Researcher: The target is a guanylate cyclase domain-containing protein from Bacillaceae.

Target sequence: MENPISIFIMDVTGSSTDGKVGQELESYLKEIVYMVRSWSEEVVNIKISHRQGDELILISENYSTAYTIAFYLSRIWKFSEHKPYFGLTFGNINKRVKDIEIETWIHPLVKQARTANNELKHLKEDRKQFKFKLDISNQNKHLPSPSSPEVNHYLSTVESLINTLLENQHILFTKQTELQELIADLYLIFMQQKKIAVFLNKTGATISSHINRGYGKEIIKNFNRINEALNSIQMSIFQSTLQQNQTKYQKQLEENIRVYVNNHIDSLFSNRKF

Starting binder sequence: GKDDDSDKEEKFHKNAFKLAFKIFKDIDKFASGGDNKESKKIFKKNEKKALKAIIKLLKVLLKLRS

A model of the two together, with the target as the first chain:
């Protein structure tokens, strides 16, 4: 039985030269692991582990889950000098996620996610936060006419289009002021500009202006388009009623995340208030 | 059957084209909305990447109909 999964490998920007900052970051990563498990509870099965150094690995049900979690992690991240970056992939496995022993599990898909992460790691300045790398040769087995050269073009084309959207999204991130970034992140969580205005003690007109000038809506639209693509690919491969629920589970996961972040908003955003 | 496999392949590639076209439209909006010259050049470069991807997918659909 084939099970659709997604994987990310996360690392953080820069090496710490301050031992105290390194200890704080390690403690934060343990907090992240706990928090992500809470987000996914009763919605999707995941396995997440803090590996040696500053690396996290996540293995999750459905093609869109890893990117959904990665995107929200990137937006609520506390350490602005040590931003996370995520190598991502998706594929099919013969094991259920709940049955994976993450500490000993060896799989080519993990290598694909690590390859994508390493490509981000080698960027010098203005490191992008997300990159997909697909196992094109292995995933062709699950497509119609797997020996066809045209099938190879499909997966390569999808990978290119998703990574192009991520490049554009990154450019929009780099153009944001700190306040514009905060307001866009809060918009993702509250979904209502009025709640942002109350939280920051600013007018609705000010919030609306910062969302528009800070590309807040475009960034979220990009996120949604990428998830739409991932969910569409999964639907095309599995072509069954059960696979039609991945969008519902992805939306339920987002709601779980938003509720969790709302309940802990002061703690999670303590270093970002003006 | 054989007819089923051909129908699945065509539907698969049609869905891929529809998705690629939606992505192209999103990128085109970025290219038309850029504020500075450097960002605008990058958005237009990425728009060309999306167009090339769409052309590849259309060639696949054309071959399937031949």
């Amino acid at each position: 039985m084939e099970n659709p999964i997604s994987i990310f490998i996360m690392d953080v920007t820069g090496s710490s030269t301050d031992g105290k900052v390194g200890q704080e970051l390690e403690s934060y990563l343990k907090e992240i692991v706990y928090m992500v498990r809470s987000w996914s509870e009763e919605v999707v099965n995941i396995k997440i582990s803090h590996r040696q150094g500053d690396e996290l690995i996540l293995i999750s049900e459905n093609y869109s889950t890893a990117y959904t979690i990665a995107f929200y992690l990137s937006r609520i991240w506390k350490f602005s000098e040590h931003k996370p970056y995520f190598g991502l992939t998706f594929g099919n496995i013969n094991k259920r996620v709940k049955d994976i022993e993450i500490e000993t599990w060896i799989h080519p898909l993990v290598k694909q996610a690590r390859t994508a992460n390493n490509e981000l790691k080698h960027l010098k300045e203005d490191r992008k936060q997300f990159k997909f790398k697909l196992d094109i040769s292995n995933q062709n087995k699950h497509l119609p006419s797997p020996s066809s050269p045209e099938v190879n073009h499909y997966l390569s084309t999808v990978e290119s289009l998703i990574n192009t959207l991520l490049e554009n999204q990154h450019i929009l991130f780099t153009k944001q002021t700190e306040l514009q970034e905060l307001i866009a992140d809060l918009y993702l969580i509250f979904m209502q500009q009025k709640k942002i205005a109350v939280f920051l003690n600013k007018t609705g007109a000010t919030i609306s202006s910062h969302i528009n000038r800070g590309y807040g809506k475009e960034i979220i639209k990009n996120f949604n388009r990428i998830n739409e693509a991932l969910n569409s690919i999964q639907m095309s491969i599995f072509q069954s009623t059960l696979q039609q629920n991945q969008t519902k589970y992805q939306k339920q996961l987002e709601e779980n995340i938003r509720v969790y972040v709302n309940n802990h908003i002061d703690s999670l955003f303590s270093n970002r208030k003006f | 059957g054989k007819d089923d496999d051909s129908d699945k392949e065509e539907k698969f590639h049609k869905n891929a084209f529809k998705l690629a076209f939606k992505i192209f439209k999103d990128i085109d909006k970025f290219a038309s909305g850029g504020d500075n010259k450097e960002s605008k050049k990058i958005f237009k470069k990425n728009e060309k990447k999306a167009l090339k991807a769409i052309i590849k997918l259309l060639k696949v659909l054309l071959k399937l109909r031949s």

Modeller: All structures and binding outcomes here are computational predictions, and none has been measured.

Researcher: What does E9Q/F30Q do? In the binder's first helix, E9 touches target P144 and hydrogen-bonds to S145, while F30 rests on target N168 and L172.

Modeller: Predicted binding is stronger, and this becomes the parent sequence. Q9 lies against target S145, and Q30 hydrogen-bonds to target N168 and N222. An amide may suit those asparagines better than an aromatic ring, though either mutation could account for the gain.

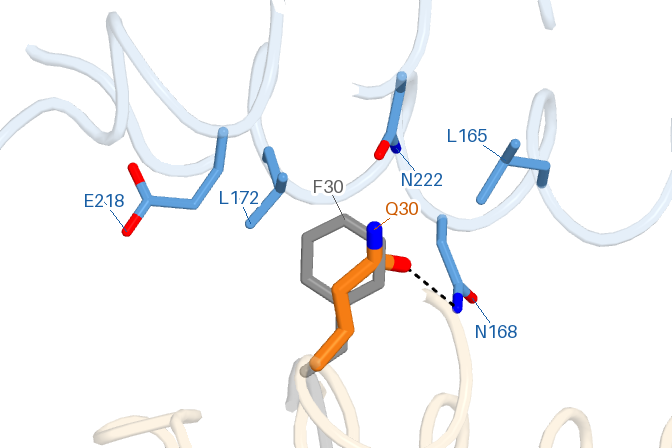
F30Q among target L165, N168, L172, E218 and N222, with the old side chain gray, the new one orange and target residues blue. Here and below, any dashes link polar atoms that lie close in one sampled model; the text counts only contacts that most of the models share.

Researcher: And D4E, near the binder's N-terminus? D4 has no lasting contact with the target.

Modeller: Predicted affinity is about the same, so the parent sequence stays. E4 also finds no steady partner, and it keeps the same charge.

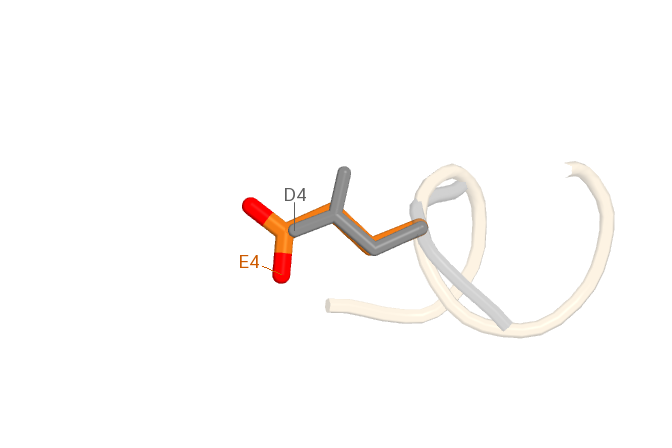
D4E, with no target residue near enough to show.

Researcher: What about I23V/N36H/N46S? Binder I23 sits against target L161 and R225, and loop residue N36 grazes target K175. N46, in the second helix, touches target T164 and hydrogen-bonds to N168.

Modeller: The variant is inferior by the score. V23 meets target L165 and R225, H36 brushes Y215, and S46 hardly reaches T164 or N168. Shorter side chains at 23 and 46 give up the L161 contact and the hydrogen bond, and either loss could matter.

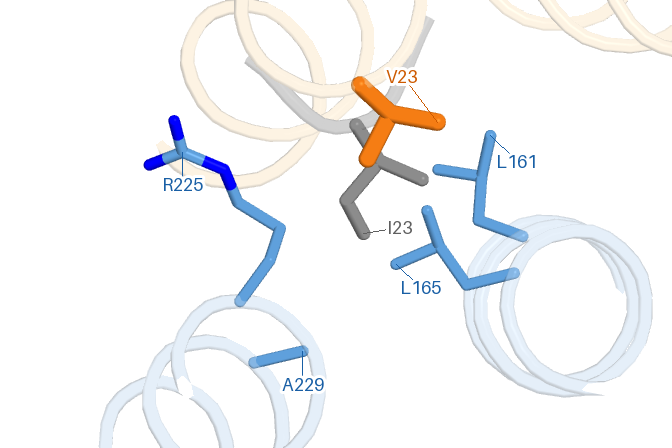
I23V beside target L161, L165, R225 and A229.

Researcher: How does I27K fare? In the binder's first helix, I27 leans on target T164.

Modeller: Predicted binding is far weaker, and no reliable bound arrangement emerges. The position lies near target L161 and L165, so lysine probably brings a charge into a largely nonpolar patch, with nothing to repay the cost of shedding water.

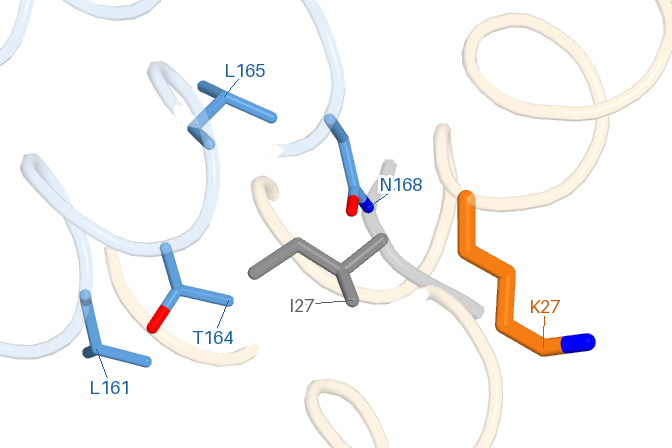
I27K overlaid on the parent sequence's pose, with target L161, T164, L165 and N168.

Researcher: Take F12W/K22R/K49P. Binder F12 nestles against target L143, P144, Y154 and S236. Binder K22 lies along target R225, despite their like charges, and forms a salt bridge with E228. Binder K49 pairs with target E167.

Modeller: The predicted effect is strongly negative, and the binder cannot be placed with confidence. Proline removes the charge at 49 and probably distorts the second helix, since it lacks a backbone NH. Tryptophan might also crowd its site, but these explanations cannot be separated.

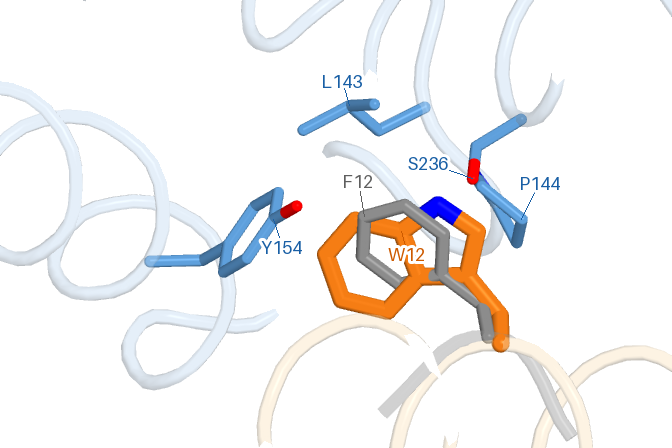
F12W superimposed on the parent sequence's pose, with target L143, P144, Y154 and S236.

Researcher: What happens with F12A/A53Q/K56V? Binder F12 has those same partners. In the second helix, A53 touches target L161 and K56 skims target T157.

Modeller: Predicted affinity is lower. A12 only grazes target S236 and Q239. Q53 hydrogen-bonds to target T157 and touches S160 and L161, while V56 meets target H153. The likeliest reading is that these additions cannot replace the broad surface of the phenyl ring.

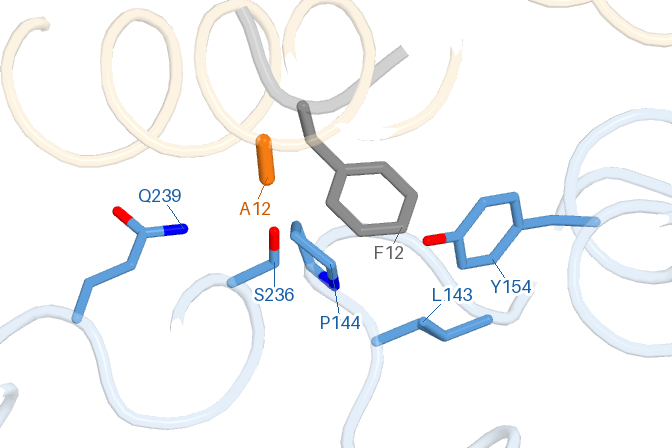
F12A with target L143, P144, Y154, S236 and Q239.

Researcher: And Q9N/F43Y/N46E? Binder Q9 touches target S145, F43 covers target N168, I171 and L172, and N46 contacts target T164 and N168.

Modeller: This is far inferior by the score, with no trustworthy model of the complex. Tyrosine may bury a hydroxyl against nonpolar side chains, and glutamate may be repelled by target E167. Without a dependable structure, both remain guesses.

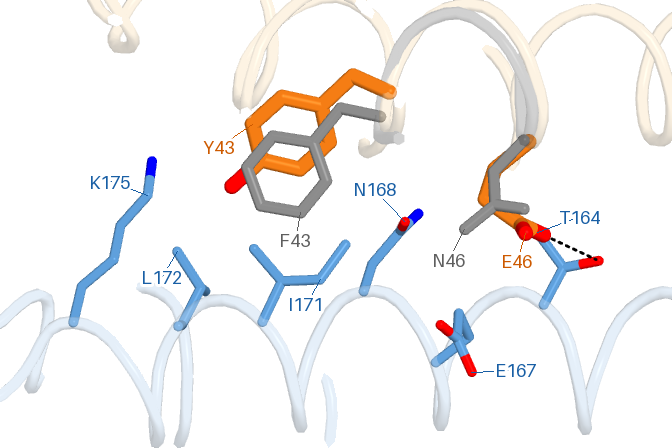
F43Y/N46E near target T164, E167, N168, I171, L172 and K175.

Researcher: What about F12M/N46E? Binder F12 sits at the site around target Y154, and N46 has its hydrogen bond to target N168.

Modeller: Predicted binding is weaker. M12 keeps the ring's partners, while E46 loses the hydrogen bond and lies against target T164 and E167. Repulsion between the glutamates is a plausible cause and fits the previous variant, although flexible methionine could also cost something.

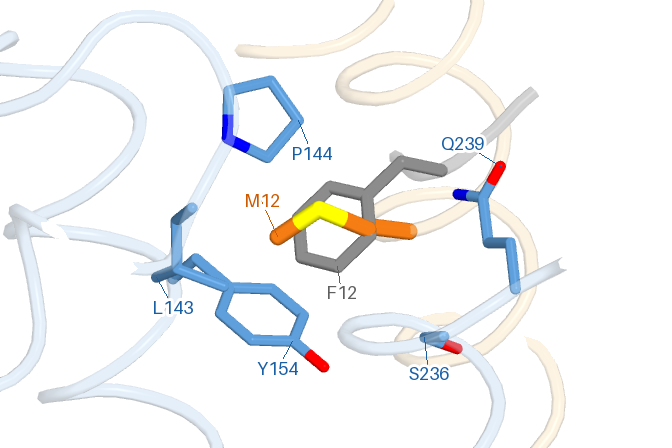
F12M with target L143, P144, Y154, S236 and Q239.

Researcher: Does S39T matter? In the binder's second helix, S39 just brushes target I171 and K175.

Modeller: Predicted affinity is essentially unchanged, and the parent sequence stands. T39 makes the same glancing contacts, so the added methyl group seems to find little to grip.

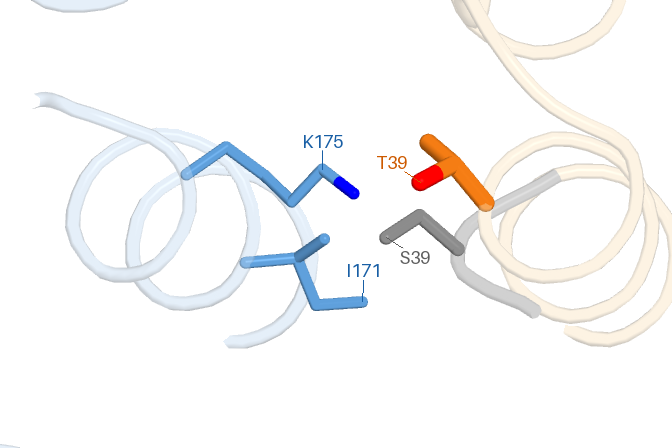
S39T beside target I171 and K175.

Researcher: What does L19I do? Binder L19, midway along the first helix, rests on target A229.

Modeller: Predicted binding is stronger, making this the new parent sequence. I19 keeps target A229 and also reaches Y154, E228 and S232, while binder S39 gains a hydrogen bond to target K175. Branching closer to the backbone probably fits this surface more snugly, even though the side chain is no larger.

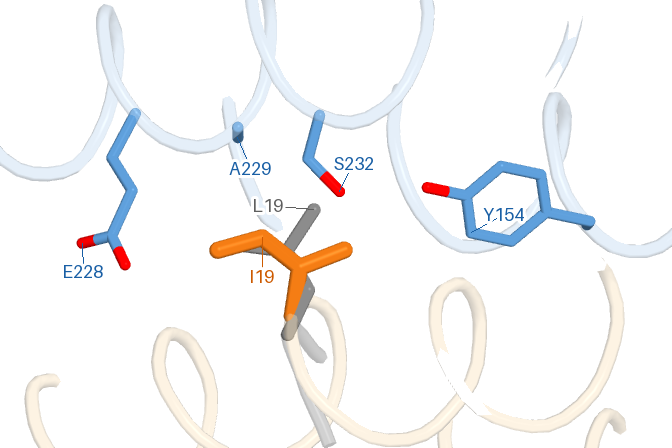
L19I among target Y154, E228, A229 and S232.

Researcher: Consider G1S/F12A/K22G. Binder G1 has no steady partner, F12 now touches target V151, Y154 and S236, and K22 contacts target R225 and E228.

Modeller: The predicted effect is negative. Neither S1 nor A12 holds a target contact, and G22 only skims R225. Removing the ring again accompanies a loss, but glycine also gives up the salt bridge and may loosen the helix.

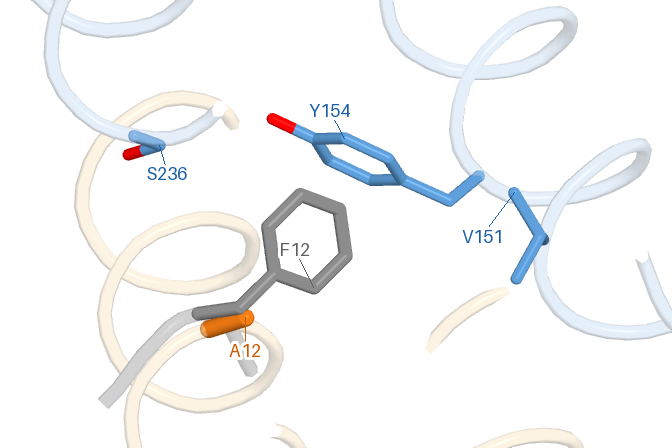
F12A with target V151, Y154 and S236.

Researcher: How about I19V/K56M? Binder I19 spans target Y154, E228, A229 and S232, while K56 grazes target H153 and S156.

Modeller: The score is about level, so the parent sequence is retained. V19 touches only target A229, and M56 brushes H153. Valine shares isoleucine's early branch, which suggests that shape may count for more here than extra reach.

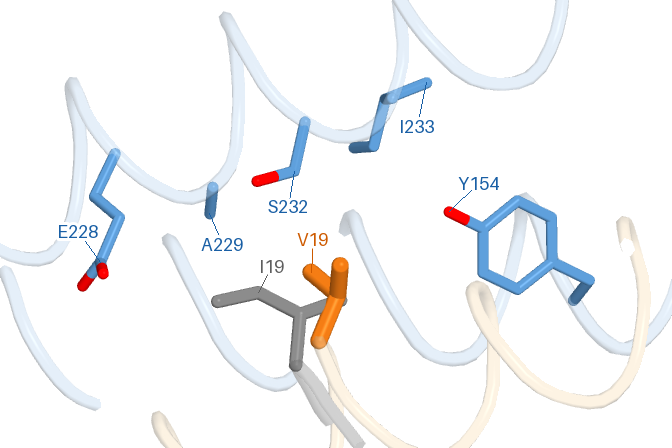
I19V with target Y154, E228, A229, S232 and I233.

Researcher: And I19A/D26S/F43M? Binder I19 is as before, D26 forms salt bridges with target K221 and R225, and F43 covers target N168, I171 and L172.

Modeller: Predicted affinity is lower. A19 retains only target A229, S26 hydrogen-bonds to R225, and M43 keeps the ring's partners. Losing the acid opposite a basic patch is a reasonable suspect, though reduced bulk at 19 or rigidity at 43 may contribute.

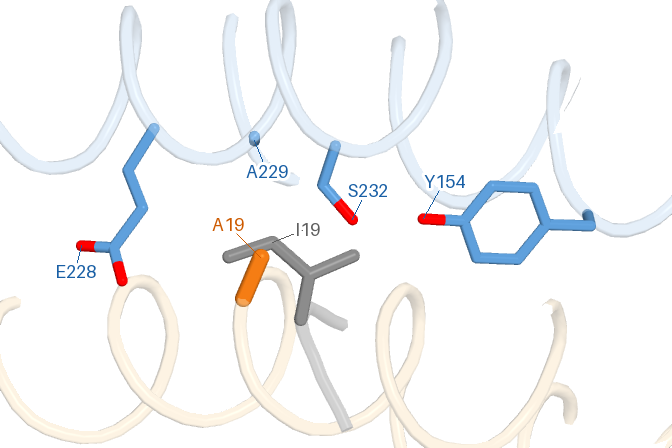
I19A beside target Y154, E228, A229 and S232.

Researcher: What comes of H13V/I23L? Binder H13 touches target E150, and I23 meets target L161, L165 and R225.

Modeller: The predicted effect is neutral, and neither mutation is carried forward. V13 has no steady partner, while L23 keeps isoleucine's contacts and adds target A229. A loss at 13 could be offsetting a gain at 23, or both could matter little.

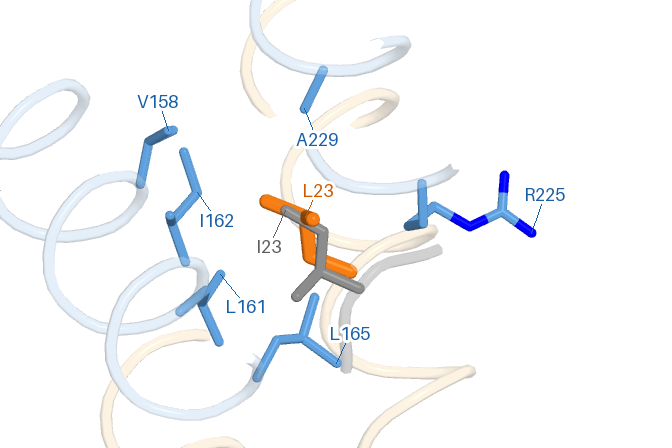
I23L among target V158, L161, I162, L165, R225 and A229.

Researcher: What about A16L/N46D? Binder A16 faces target Y154, and N46 touches target T164 and hydrogen-bonds to N168.

Modeller: Predicted binding is weaker. L16 still contacts target Y154. D46 touches target T164 and N168 but loses the hydrogen bond and sits near E167. As with glutamate, a negative charge seems poorly suited here, though it is never tested alone.

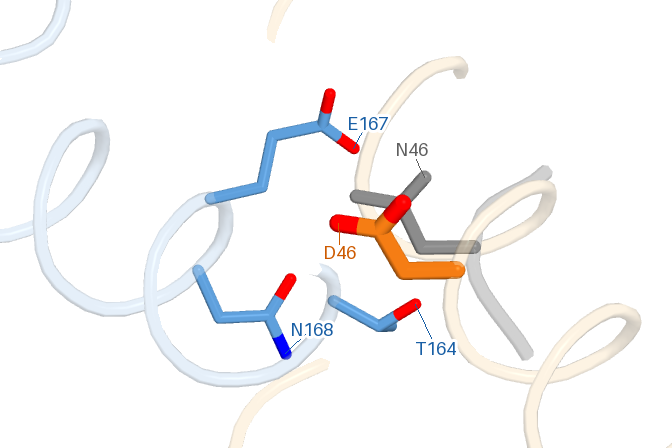
N46D near target T164, E167 and N168.

Researcher: And K22R/A53S? Binder K22 lies along target R225 and pairs with E228, while A53 touches target L161.

Modeller: Predicted affinity hardly moves, so the parent sequence remains. R22 preserves the salt bridge, and S53 still touches target L161. Both swaps appear tolerated, which makes K22R an unlikely cause of the large predicted loss with F12W/K22R/K49P.

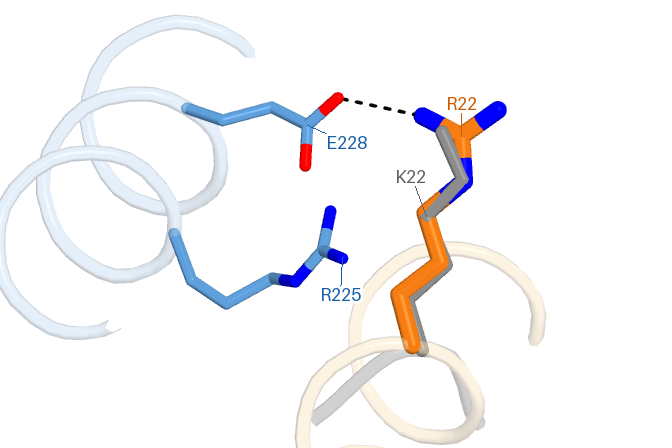
K22R beside target R225 and E228.

Researcher: How does K8R/A16L/I23L fare? Binder K8 touches target Q239, A16 faces target Y154, and I23 meets target L161, L165 and R225.

Modeller: It is superior by the score and becomes the parent sequence. R8 has no steady contact, and L16 lies on target Y154. L23 keeps the old partners and adds target V158, I162 and A229, while binder H13 gains a hydrogen bond to target E150. Fuller nonpolar packing is a plausible reason. However, each leucine appeared earlier in a variant with no gain, so the credit belongs to the combination.

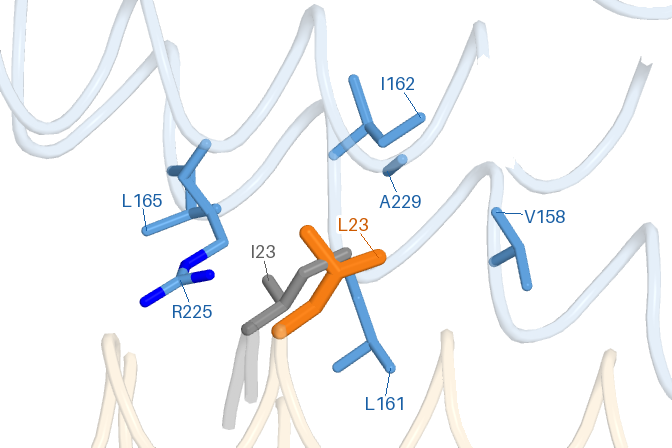
I23L with target V158, L161, I162, L165, R225 and A229.

Researcher: What does A53Q do alone? Binder A53 now only grazes target T157 and S160.

Modeller: Predicted binding is about the same, and the parent sequence is kept. Q53 rests on target S160, a peripheral contact that seems to add little.

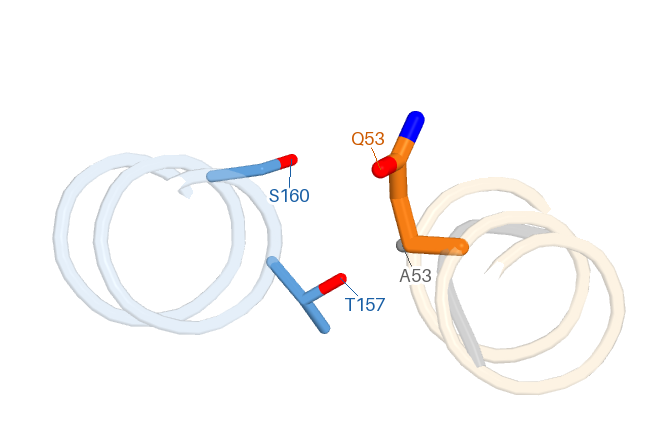
A53Q beside target T157 and S160.

Researcher: Which design comes out best overall?

Modeller: The one carrying K8R/E9Q/A16L/L19I/I23L/F30Q. Its predicted binding is far stronger than the starting design's, and its interface is modelled with confidence.

Final binder sequence: GKDDDSDRQEKFHKNLFKIAFKLFKDIDKQASGGDNKESKKIFKKNEKKALKAIIKLLKVLLKLRS

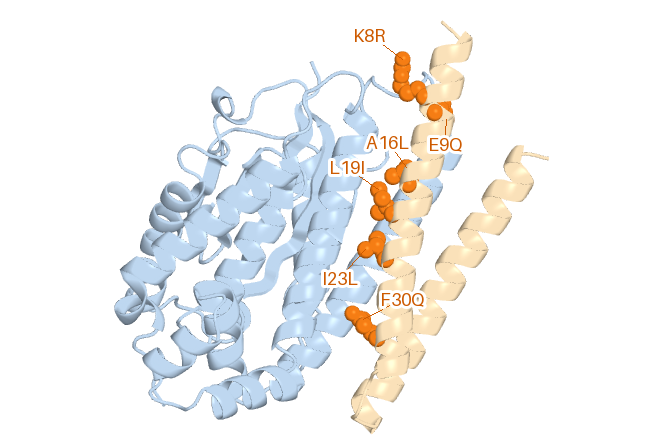
The whole final complex, with the target pale blue, the binder pale orange and side chains that differ from the start as orange spheres.

Researcher: So what does this target want from a binder?

Modeller: The predictions favor a nonpolar stripe along the binder's first helix. F12 lies against target V151, S236 and I237, and L16 and F17 against Y154. Branched I19 sits over target A229, L23 among V158, L161, I162 and L165, and I27 on L161, T164 and L165. From the second helix, F43 covers target I171 and L172, while L57 and L61 also meet Y154.

Around that core, they favor matched polar partners. Neutral amides at binder 30 and 46 hydrogen-bond to target N168, acidic D26 pairs with target R225, and basic residues at 22 and 49 pair with target E228 and E167. Binder positions 4, 39 and 53 tolerate the swaps tried without a clear gain.

The clearest thing to avoid is lysine at 27, which alone makes predicted binding far weaker. The predictions also disfavor replacing the ring at 12, putting an acid at 46, removing the acid at 26, and introducing proline or glycine into the helices, though those warnings rest on variants with several mutations.